The target is a decarboxylase from Enterobacteriaceae, and the sequence shown may be only one domain of it.

Target sequence: MPFVRIMTGDRYSEIQQKQISDILHQALTETFAVPAQDRFHFFECFAAGDRYIDRHYLSTGRTEGAILFNIVAGKPRSTEQKSALYRQLAAQLNEKMGIDGGDVMVVIQFTAAEDWSFSGGKRYQP

Starting nanobody, numbered sequentially along the chain: QVQLVESGGGLVQAGGSLRLSCVVSGSTIKGALLGWYRQAPGKQRELVAAILDDEYIHYVDSVKGRFTISKDNAKKTVYLQMNSLKPEDTADYFCNLQRFGRRFIDVWGQGTQVTVSS

The two are predicted to dock like this:
Amino acid sequence: MPFVRIMTGDRYSEIQQKQISDILHQALTETFAVPAQDRFHFFECFAAGDRYIDRHYLSTGRTEGAILFNIVAGKPRSTEQKSALYRQLAAQLNEKMGIDGGDVMVVIQFTAAEDWSFSGGKRYQP
Amino acid sequence: QVQLVESGGGLVQAGGSLRLSCVVSGSTIKGALLGWYRQAPGKQRELVAAILDDEYIHYVDSVKGRFTISKDNAKKTVYLQMNSLKPEDTADYFCNLQRFGRRFIDVWGQGTQVTVSS
Repeated sequence: MPFVRIMTGDRYSEIQQKQISDILHQALTETFAVPAQDRFHFFECFAAGDRYIDRHYLSTGRTEGAILFNIVAGKPRSTEQKSALYRQLAAQLNEKMGIDGGDVMVVIQFTAAEDWSFSGGKRYQP
Repeated sequence: QVQLVESGGGLVQAGGSLRLSCVVSGSTIKGALLGWYRQAPGKQRELVAAILDDEYIHYVDSVKGRFTISKDNAKKTVYLQMNSLKPEDTADYFCNLQRFGRRFIDVWGQGTQVTVSS
């Protein structure tokens, strides 16, 4: 169910974007019980003049590599599930890609089933 | 300071093989995007192959099946194994490293010449 806007600067290559999406999807499947065949990730890449991000607000220091994951999920998850997602996502981005944890920001919005139409003009009914 | 040093270029007959190496100093290559580029006389520099890790590799169509990119994180080295070389592979070959982390790094080597004779 979740769709994710992955907001970055313009220095991530397509191969790096693919790995970011794969890391995010694995984290969602393992911590949010998202099905393997339920991936909707959209990269929004901003030139330097198109985004303004505070370097130090609740961060050890943001860089050109800053990423905002705006996750629109379905049913609510527990605080423990959300904390596990945040930890795994930051840890795997660092381990596999060298991305600093201070550059990883996540915002989650939960929705009701009636807020979704996946296709055909039909309201989602789980 | 991050530096890249290519080696392994030279003169080789068509159908032959060469192995290029690029040694990186001043940075880990784990998590970095490593690429080999080439520039033939009178042409623009073009990507040949890129590797982020063993599961994320890209090749330009003209070298698929002939060239293999790999890396050794412990030796801080990226390789390009070039087999079945053709005269059109003649170019200067450059190594590039891009790495995110506390700051963005985008560094080039000086290049190594590959000449393929018919």

Every structure and every binding outcome described here comes from a computer's prediction, not from a laboratory measurement.

## Design 1: G31V and H58Y

The first incumbent is the starting nanobody. G31, in CDR1, only brushes the target's K96, M97 and G98, while H58, in CDR2, lightly meets target I15. The first mutation gives position 31 a branched hydrophobic side chain, and the second exchanges histidine for tyrosine.

The pair is predicted to bind much more tightly, and both mutations are carried forward. V31 now packs against K96, M97 and G98, but Y58 still makes only slight contact with I15, and D53 loses its hydrogen bond to target Q19. A likely reason for the gain is the hydrophobic surface V31 offers to M97, though the two mutations were not separated.

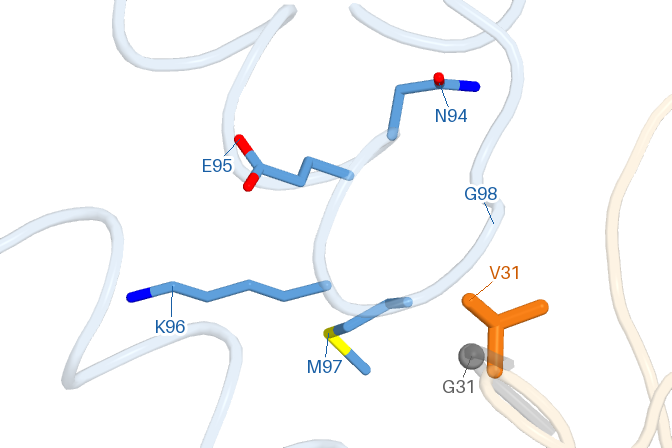
Close-up of G31V near target residues N94, E95, K96, M97 and G98, with the old side chain gray, the new one orange and the target's residues blue. These views use one predicted model apiece and draw its polar contacts as dashes; the text goes by what most predictions agree on, which may be fewer bonds.

## Design 2: R102N and F104H

Both positions lie in CDR3. In the incumbent, R102 sits near the target's T63 and D100 with only light contact, and F104 packs on target R11. Asparagine removes a positive charge at 102; histidine puts a smaller, more polar ring at 104.

Together these mutations are computed to be strongly unfavorable, so the incumbent stays. H104 still packs on R11 and even gains a hydrogen bond to it, while N102 touches T63 and D100 as lightly as before. The loss may reflect the missing positive charge beside the acidic D100.

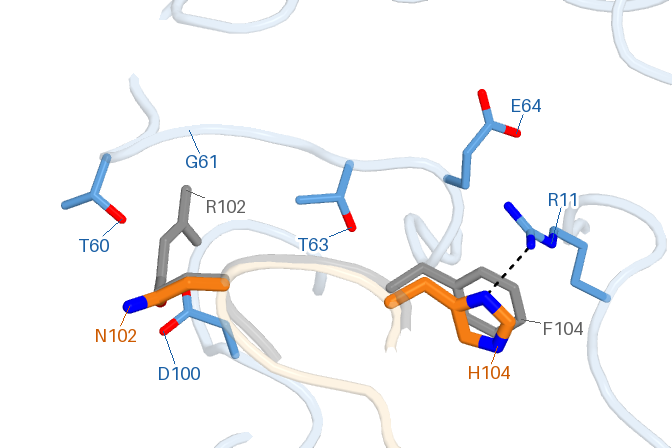
Close-up of R102N and F104H near target residues R11, T60, G61, T63, E64 and D100.

## Design 3: L52I, G101R and R103G

L52, in CDR2, packs on the target's I15, Q16 and Q19. In CDR3, G101 lies lightly against T63, G98, D100 and D103, and R103 has no steady contact. The mutations reshape a hydrophobic side chain, add a long charged one at 101 and remove another at 103.

This design is predicted to bind more weakly than the incumbent, which is kept. I52 holds all three of its predecessor's contacts. R101 only grazes N94, G98 and D100, G103 grazes T63, and the backbone of R102 gains a hydrogen bond to D100. Perhaps a bulky side chain at 101 crowds a spot where glycine fits closely.

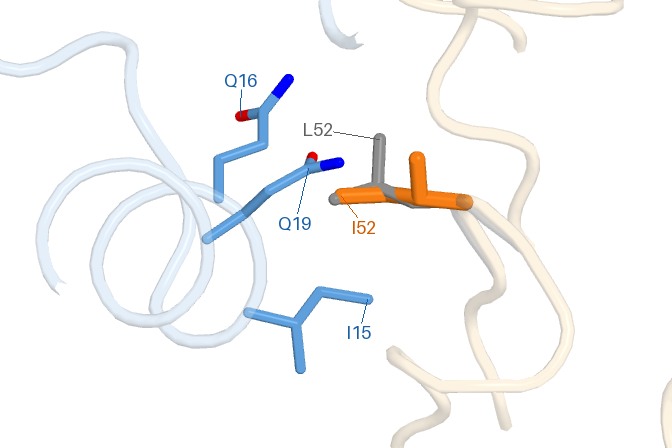
Close-up of L52I near target residues I15, Q16 and Q19.

## Design 4: L52F and Y56F

Both mutations fall in CDR2. L52 packs on target I15, Q16 and Q19; Y56 packs on K18, Q19 and D22 and also hydrogen-bonds to D22. Phenylalanine is bulkier than leucine at 52, and at 56 it keeps the aromatic ring but drops the hydroxyl.

The combination is predicted to be very harmful, and the incumbent stands. The model finds no placement it trusts, so there are no new contacts to read. Phenylalanine cannot make the side-chain hydrogen bond to D22, which is a plausible part of the loss, but the larger ring at 52 may matter too.

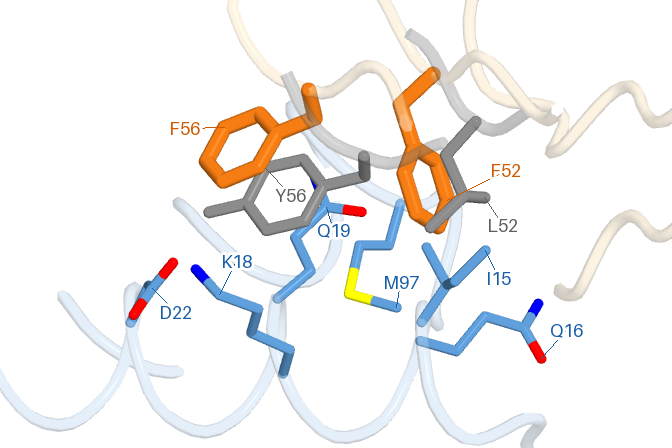
Close-up of L52F and Y56F near target residues I15, Q16, K18, Q19, D22 and M97.

## Design 5: V31I, L33F and F100A

In CDR1, V31 packs on target K96, M97 and G98, and L33 packs on I15 and Q16. In CDR3, F100 packs on R11, Y12, G65 and I99. Two of the mutations enlarge hydrophobic side chains, while the third cuts a large ring down to a methyl group.

The design is predicted to bind far more weakly, leaving the incumbent in place. I31 keeps K96 and M97 but not G98, and F33 adds S13 to its contacts. A100 retains only I99, although F104 newly reaches Y12 and G65. The likeliest weakness is alanine's small size, which leaves much of the ring's former surface uncovered.

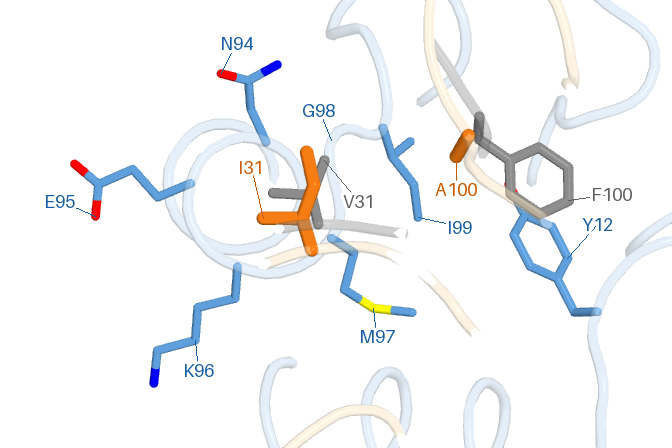
Close-up of V31I and F100A near target residues Y12, N94, E95, K96, M97, G98 and I99.

## Design 6: Y56R, R102K and F104L

Y56 packs on target K18, Q19 and D22 with a hydrogen bond to D22. R102 touches T63 and D100 lightly, and F104 packs on R11. Here the CDR2 tyrosine becomes a positive chain, one CDR3 arginine becomes lysine, and a CDR3 ring becomes leucine.

This set is computed to be highly unfavorable, and none of it is kept. No dependable pose emerges. Arginine might have paired with D22, but it would also bring positive charge near K18, and it lacks tyrosine's ring. Which mutation does the most damage remains open.

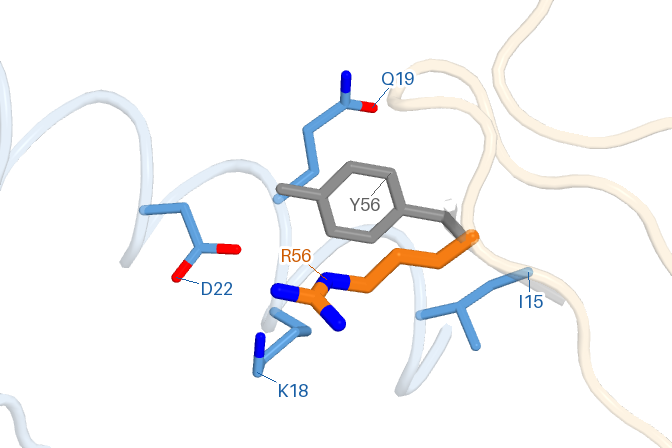
Close-up of Y56R, laid onto the earlier design's pose, near target residues I15, K18, Q19 and D22.

## Design 7: Y56I, F100I and R102Q

The same CDR2 tyrosine, with its packing on K18, Q19 and D22 and its bond to D22, is now replaced by isoleucine. In CDR3, F100 gives up a ring that packs on R11, Y12, G65 and I99, and R102, lightly touching T63 and D100, becomes neutral glutamine.

Predicted binding falls sharply, and the incumbent is unchanged. The model does not settle on a reliable arrangement. Isoleucine is hydrophobic but has neither an aromatic ring nor a hydroxyl, so it probably replaces Y56 and F100 poorly.

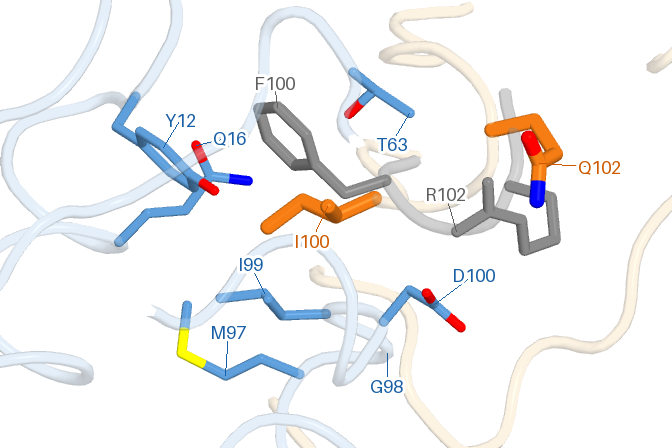
Close-up of F100I and R102Q near target residues Y12, Q16, T63, M97, G98, I99 and D100.

## Design 8: V31Y and Y56D

V31 packs on target K96, M97 and G98, and Y56 on K18, Q19 and D22 with its hydrogen bond to D22. The first mutation places a large aromatic side chain in CDR1; the second places a short acidic one in CDR2.

The two together are predicted to be severely harmful, so the incumbent remains. Their contacts cannot be read, because the predicted pose is not trustworthy. Aspartate at 56 would set negative charge near the like-charged D22, a probable source of repulsion. The effect of Y31 cannot be separated from it.

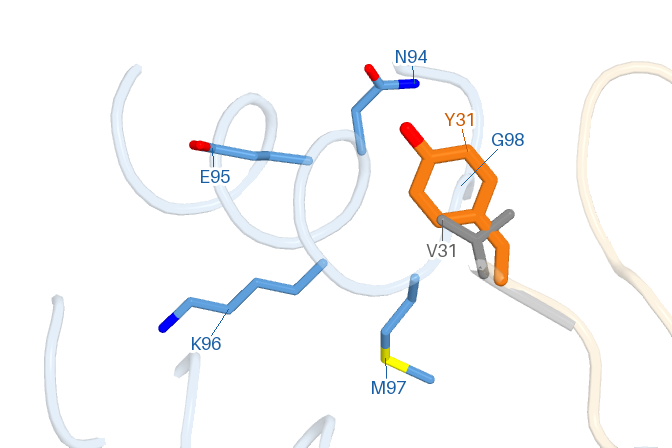
Close-up of V31Y near target residues N94, E95, K96, M97 and G98.

## Design 9: F100T and F104Y

Both CDR3 phenylalanines change. F100 packs on target R11, Y12, G65 and I99, whereas F104 packs on R11 alone. Threonine is small and partly polar; tyrosine keeps the ring and adds a hydroxyl.

The design is predicted to bind much more weakly, and the incumbent holds. Y104 keeps its packing on R11, but T100 has only faint contact with Y12, M97, G98 and I99. Since the contact at 104 survives, the loss of packing at 100 is the more likely cause.

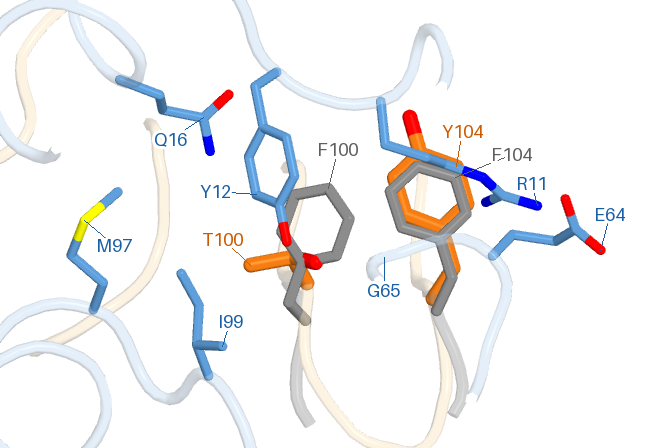
Close-up of F100T and F104Y near target residues R11, Y12, Q16, E64, G65, M97 and I99.

## Design 10: Y56S and R102Y

Serine replaces the CDR2 tyrosine that packs on K18, Q19 and D22 and hydrogen-bonds to D22. In CDR3, tyrosine replaces R102, whose contact with target T63 and D100 is light.

This exchange is computed to be very unfavorable, and the incumbent is retained. The model offers no convincing pose. Serine retains a hydroxyl but is far too small to replace the tyrosine's packing, which suggests that the hydroxyl alone is not enough. R102Y also removes a positive charge near D100, so the blame may be shared.

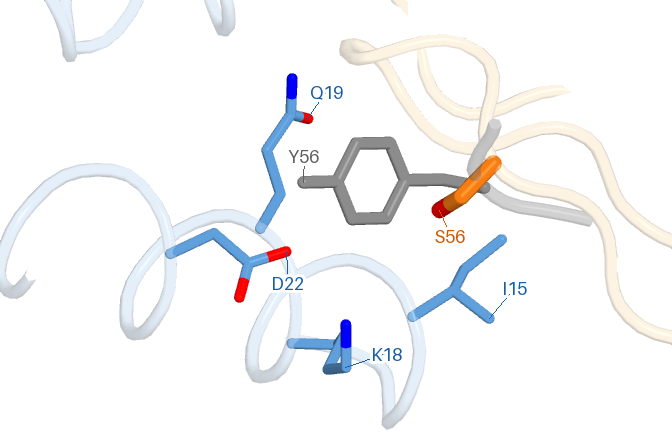
Close-up of Y56S, laid onto the earlier design's pose, near target residues I15, K18, Q19 and D22.

## Design 11: L52F and F100Y

L52 packs on target I15, Q16 and Q19 from CDR2, and F100 packs on R11, Y12, G65 and I99 from CDR3. One mutation turns a leucine into a larger aromatic; the other adds only a hydroxyl to an existing ring.

Even so, the pair is predicted to be strongly harmful, and the incumbent persists. Its placement on the target is too uncertain to interpret. The added bulk at 52 may fit badly against I15 and the two glutamines, but the extra polar group at 100 could equally contribute.

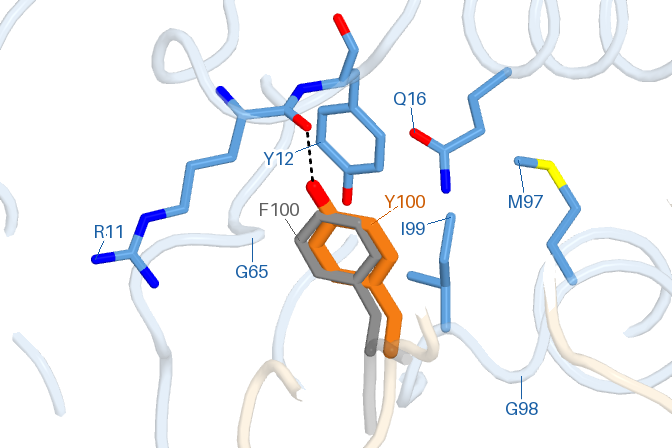
Close-up of F100Y near target residues R11, Y12, Q16, G65, M97, G98 and I99.

## Design 12: Y58K, F100E and F104L

Y58 lightly touches target I15. F100 packs on R11, Y12, G65 and I99, and F104 on R11. These mutations put a positive chain in CDR2, a negative one at the large CDR3 contact, and leucine at 104.

The result is a much weaker predicted binder, and the incumbent is not displaced. Again there is no confident view of the new contacts. A plausible reason is that charged glutamate is a poor substitute for a ring packed against Y12 and I99, though three simultaneous mutations prevent a firm assignment.

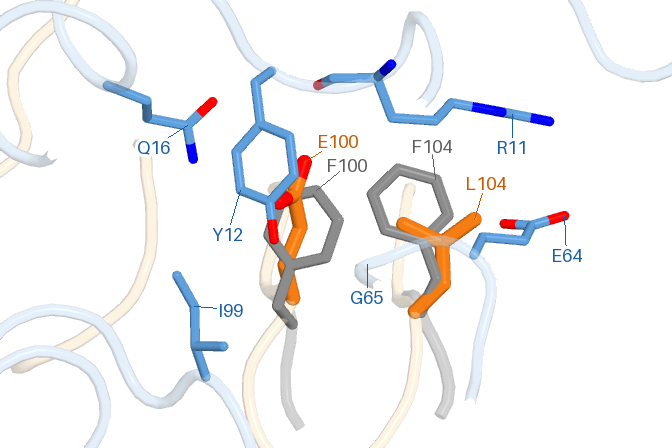
Close-up of F100E and F104L, laid onto the earlier design's pose, near target residues R11, Y12, Q16, E64, G65 and I99.

## Design 13: L33T, A50L and F100Y

L33 packs on target I15 and Q16, A50 only lightly meets I15, and F100 packs on R11, Y12, G65 and I99. Threonine makes position 33 smaller and more polar, leucine enlarges 50, and tyrosine adds a hydroxyl at 100.

This design is predicted to bind far more weakly, so the incumbent continues. T33 gains a hydrogen bond to Q16, and Y100 gains one to the backbone of R11 while still packing on Y12, G65 and I99. L50 stays a light contact, but L52 loses its packing on I15 and Q16. The new hydrogen bonds probably do not repay the lost hydrophobic cover.

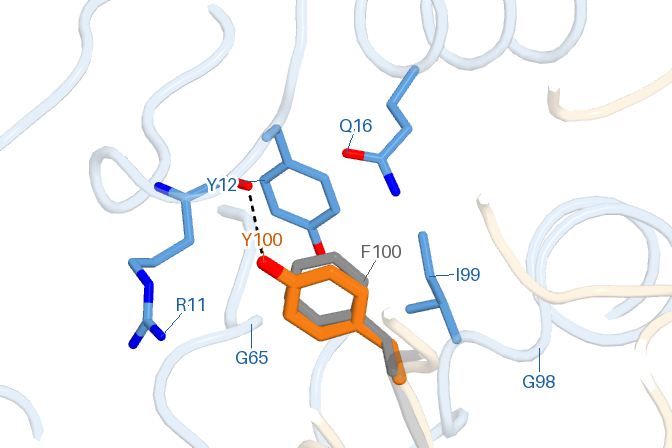
Close-up of F100Y near target residues R11, Y12, Q16, G65, G98 and I99.

## Design 14: A50R, Y56W and F100Q

A50 touches target I15 lightly. Y56 packs on K18, Q19 and D22 and hydrogen-bonds to D22, and F100 packs on R11, Y12, G65 and I99. The replacements are a long positive chain, a larger aromatic and a polar, uncharged chain.

Predicted binding again drops steeply, and the incumbent stays. No pose is reliable enough to describe. Glutamine lacks the aromatic surface of F100, a likely handicap, while tryptophan keeps an aromatic group at 56 but not tyrosine's size or hydroxyl.

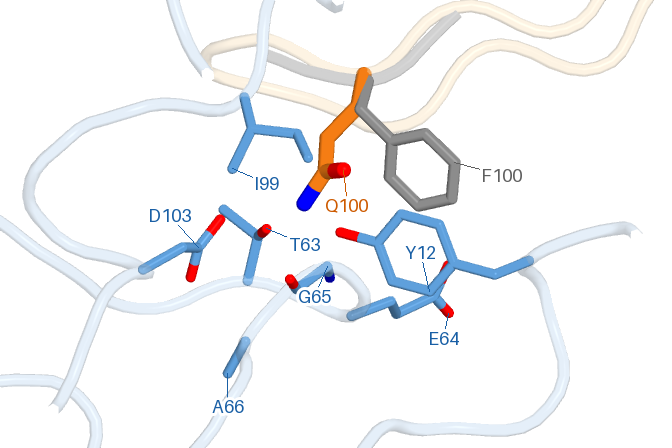
Close-up of F100Q, laid onto the earlier design's pose, near target residues Y12, T63, E64, G65, A66, I99 and D103.

## Design 15: L34M, L52I and F104Y

L34, in CDR1, has no steady contact with the target. L52 packs on I15, Q16 and Q19, and F104 packs on R11. All three mutations are modest: two exchange one hydrophobic side chain for another, and the third adds a hydroxyl to a ring.

This combination is predicted to bind more tightly and becomes the new incumbent, with all three mutations carried forward. The listed contacts hardly change: M34 remains without one, I52 keeps I15, Q16 and Q19, and Y104 keeps R11. They therefore do not explain the gain. They do show that I52 and Y104, each present in an earlier losing combination, can belong to a favorable one.

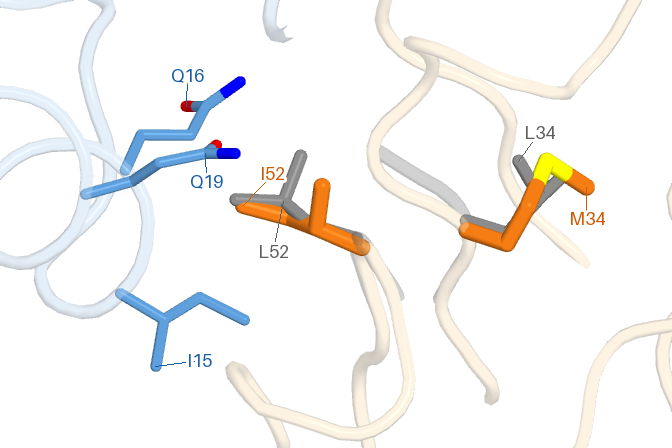
Close-up of L34M and L52I near target residues I15, Q16 and Q19.

## Design 16: F100H and G101A

In the new incumbent, F100 packs on target R11, Y12 and G65, and the backbone of G101 hydrogen-bonds to the backbone of G98. Histidine offers a smaller, more polar ring; alanine adds just a methyl group.

The pair is computed to be strongly unfavorable, and the incumbent survives. H100 packs on R11 and Y12 and hydrogen-bonds to the backbone of R11, but no longer packs on G65. A101 loses the backbone bond and only skims G98 and D100. That lost bond is a reasonable suspect, alongside the reduced packing at 100.

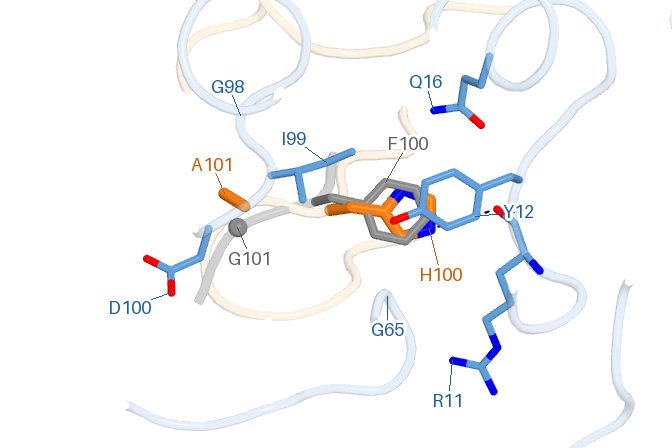
Close-up of F100H and G101A near target residues R11, Y12, Q16, G65, G98, I99 and D100.

## Design 17: V31I, Y56L and Y104G

V31 packs on target K96, M97 and G98; Y56 packs on K18, Q19 and D22 and hydrogen-bonds to D22; Y104 packs on R11. The mutations lengthen one hydrophobic side chain, replace a tyrosine with leucine and strip another tyrosine back to glycine.

Together they are predicted to be very harmful, and the incumbent is kept. The modelled placement is unreliable. Leucine cannot supply the hydrogen bond to D22, and glycine has no side chain to cover R11, so either loss could contribute.

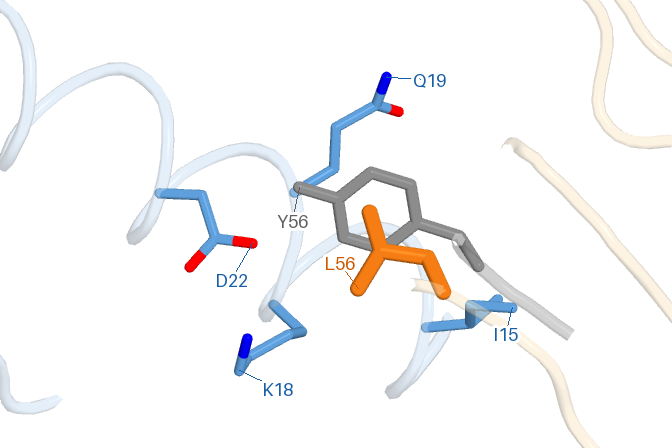
Close-up of Y56L near target residues I15, K18, Q19 and D22.

## Design 18: L33T, D53Y and Y56N

L33 packs on target I15 and Q16, D53 lightly touches Q19, and Y56 packs on K18, Q19 and D22 with its hydrogen bond to D22. The mutations bring a smaller polar group to CDR1, and to CDR2 a large ring at 53 and a short amide at 56.

This design is predicted to bind far more weakly, so the incumbent stays. The model gives no firm pose. Asparagine is polar but lacks an aromatic ring, which probably costs packing at 56; the other two mutations may add to the harm.

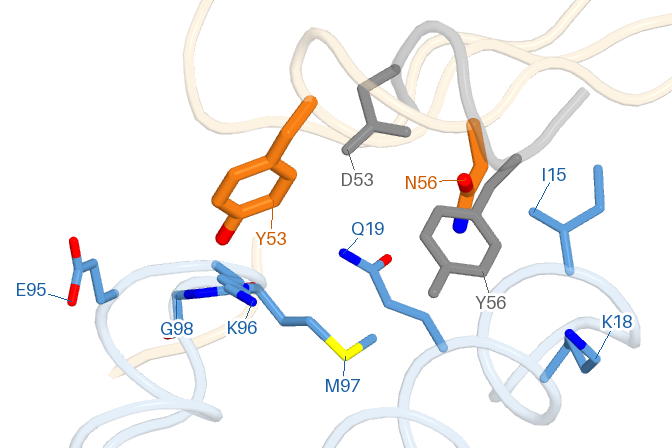
Close-up of D53Y and Y56N near target residues I15, K18, Q19, E95, K96, M97 and G98.

## The best design

The best design is the incumbent set by Design 15. It carries G31V, L34M, L52I, H58Y and F104Y, and is predicted to bind much more tightly than the starting nanobody.

Best sequence: QVQLVESGGGLVQAGGSLRLSCVVSGSTIKVALMGWYRQAPGKQRELVAAIIDDEYIYYVDSVKGRFTISKDNAKKTVYLQMNSLKPEDTADYFCNLQRFGRRYIDVWGQGTQVTVSS

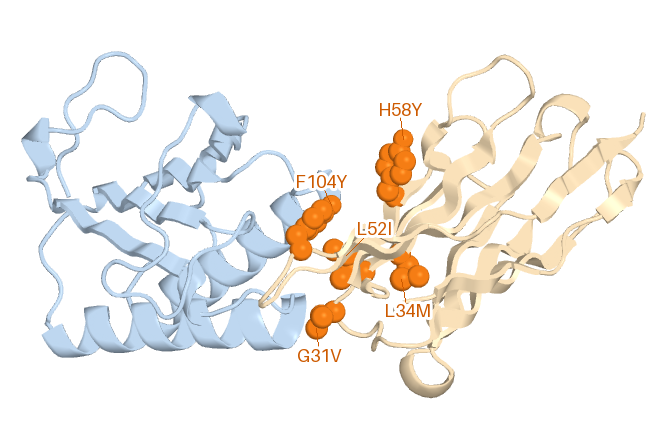
The whole final complex, with the target pale blue, the binder pale orange, and the side chains that differ from the start shown as orange spheres.

## What this target wants from a binder

The predictions favor a mostly hydrophobic and aromatic surface, with a few well-placed polar contacts. Position 56 favors tyrosine, which packs on target K18, Q19 and D22 and hydrogen-bonds to D22. Every design that replaced it fared far worse, whether the substitute was aromatic, aliphatic, polar or charged. Position 100 favors phenylalanine against R11, Y12 and G65; small, polar, charged and even closely related aromatic replacements all appeared in losing designs. Because these mutations always came in combination, both patterns are strong but not proof.

Around I15 and Q16, the predictions favor leucine at 33 and a medium-sized aliphatic side chain at 52, where isoleucine is acceptable and phenylalanine appeared only in losing designs. Valine at 31 suits K96, M97 and G98, while isoleucine and tyrosine there never appeared in a winning design.

In the rest of CDR3, glycine at 101 allows a backbone hydrogen bond to G98. Arginine at 102 forms a salt bridge with D100 and hydrogen bonds to T60 in the final model, so keeping it looks prudent. An aromatic side chain at 104 can cover R11, and tyrosine is part of the best design.

What to avoid, on these predictions, is trading away the large aromatic contacts at 56 and 100, adding bulk at 52 or 101, or counting on a new hydrogen bond to make up for lost packing.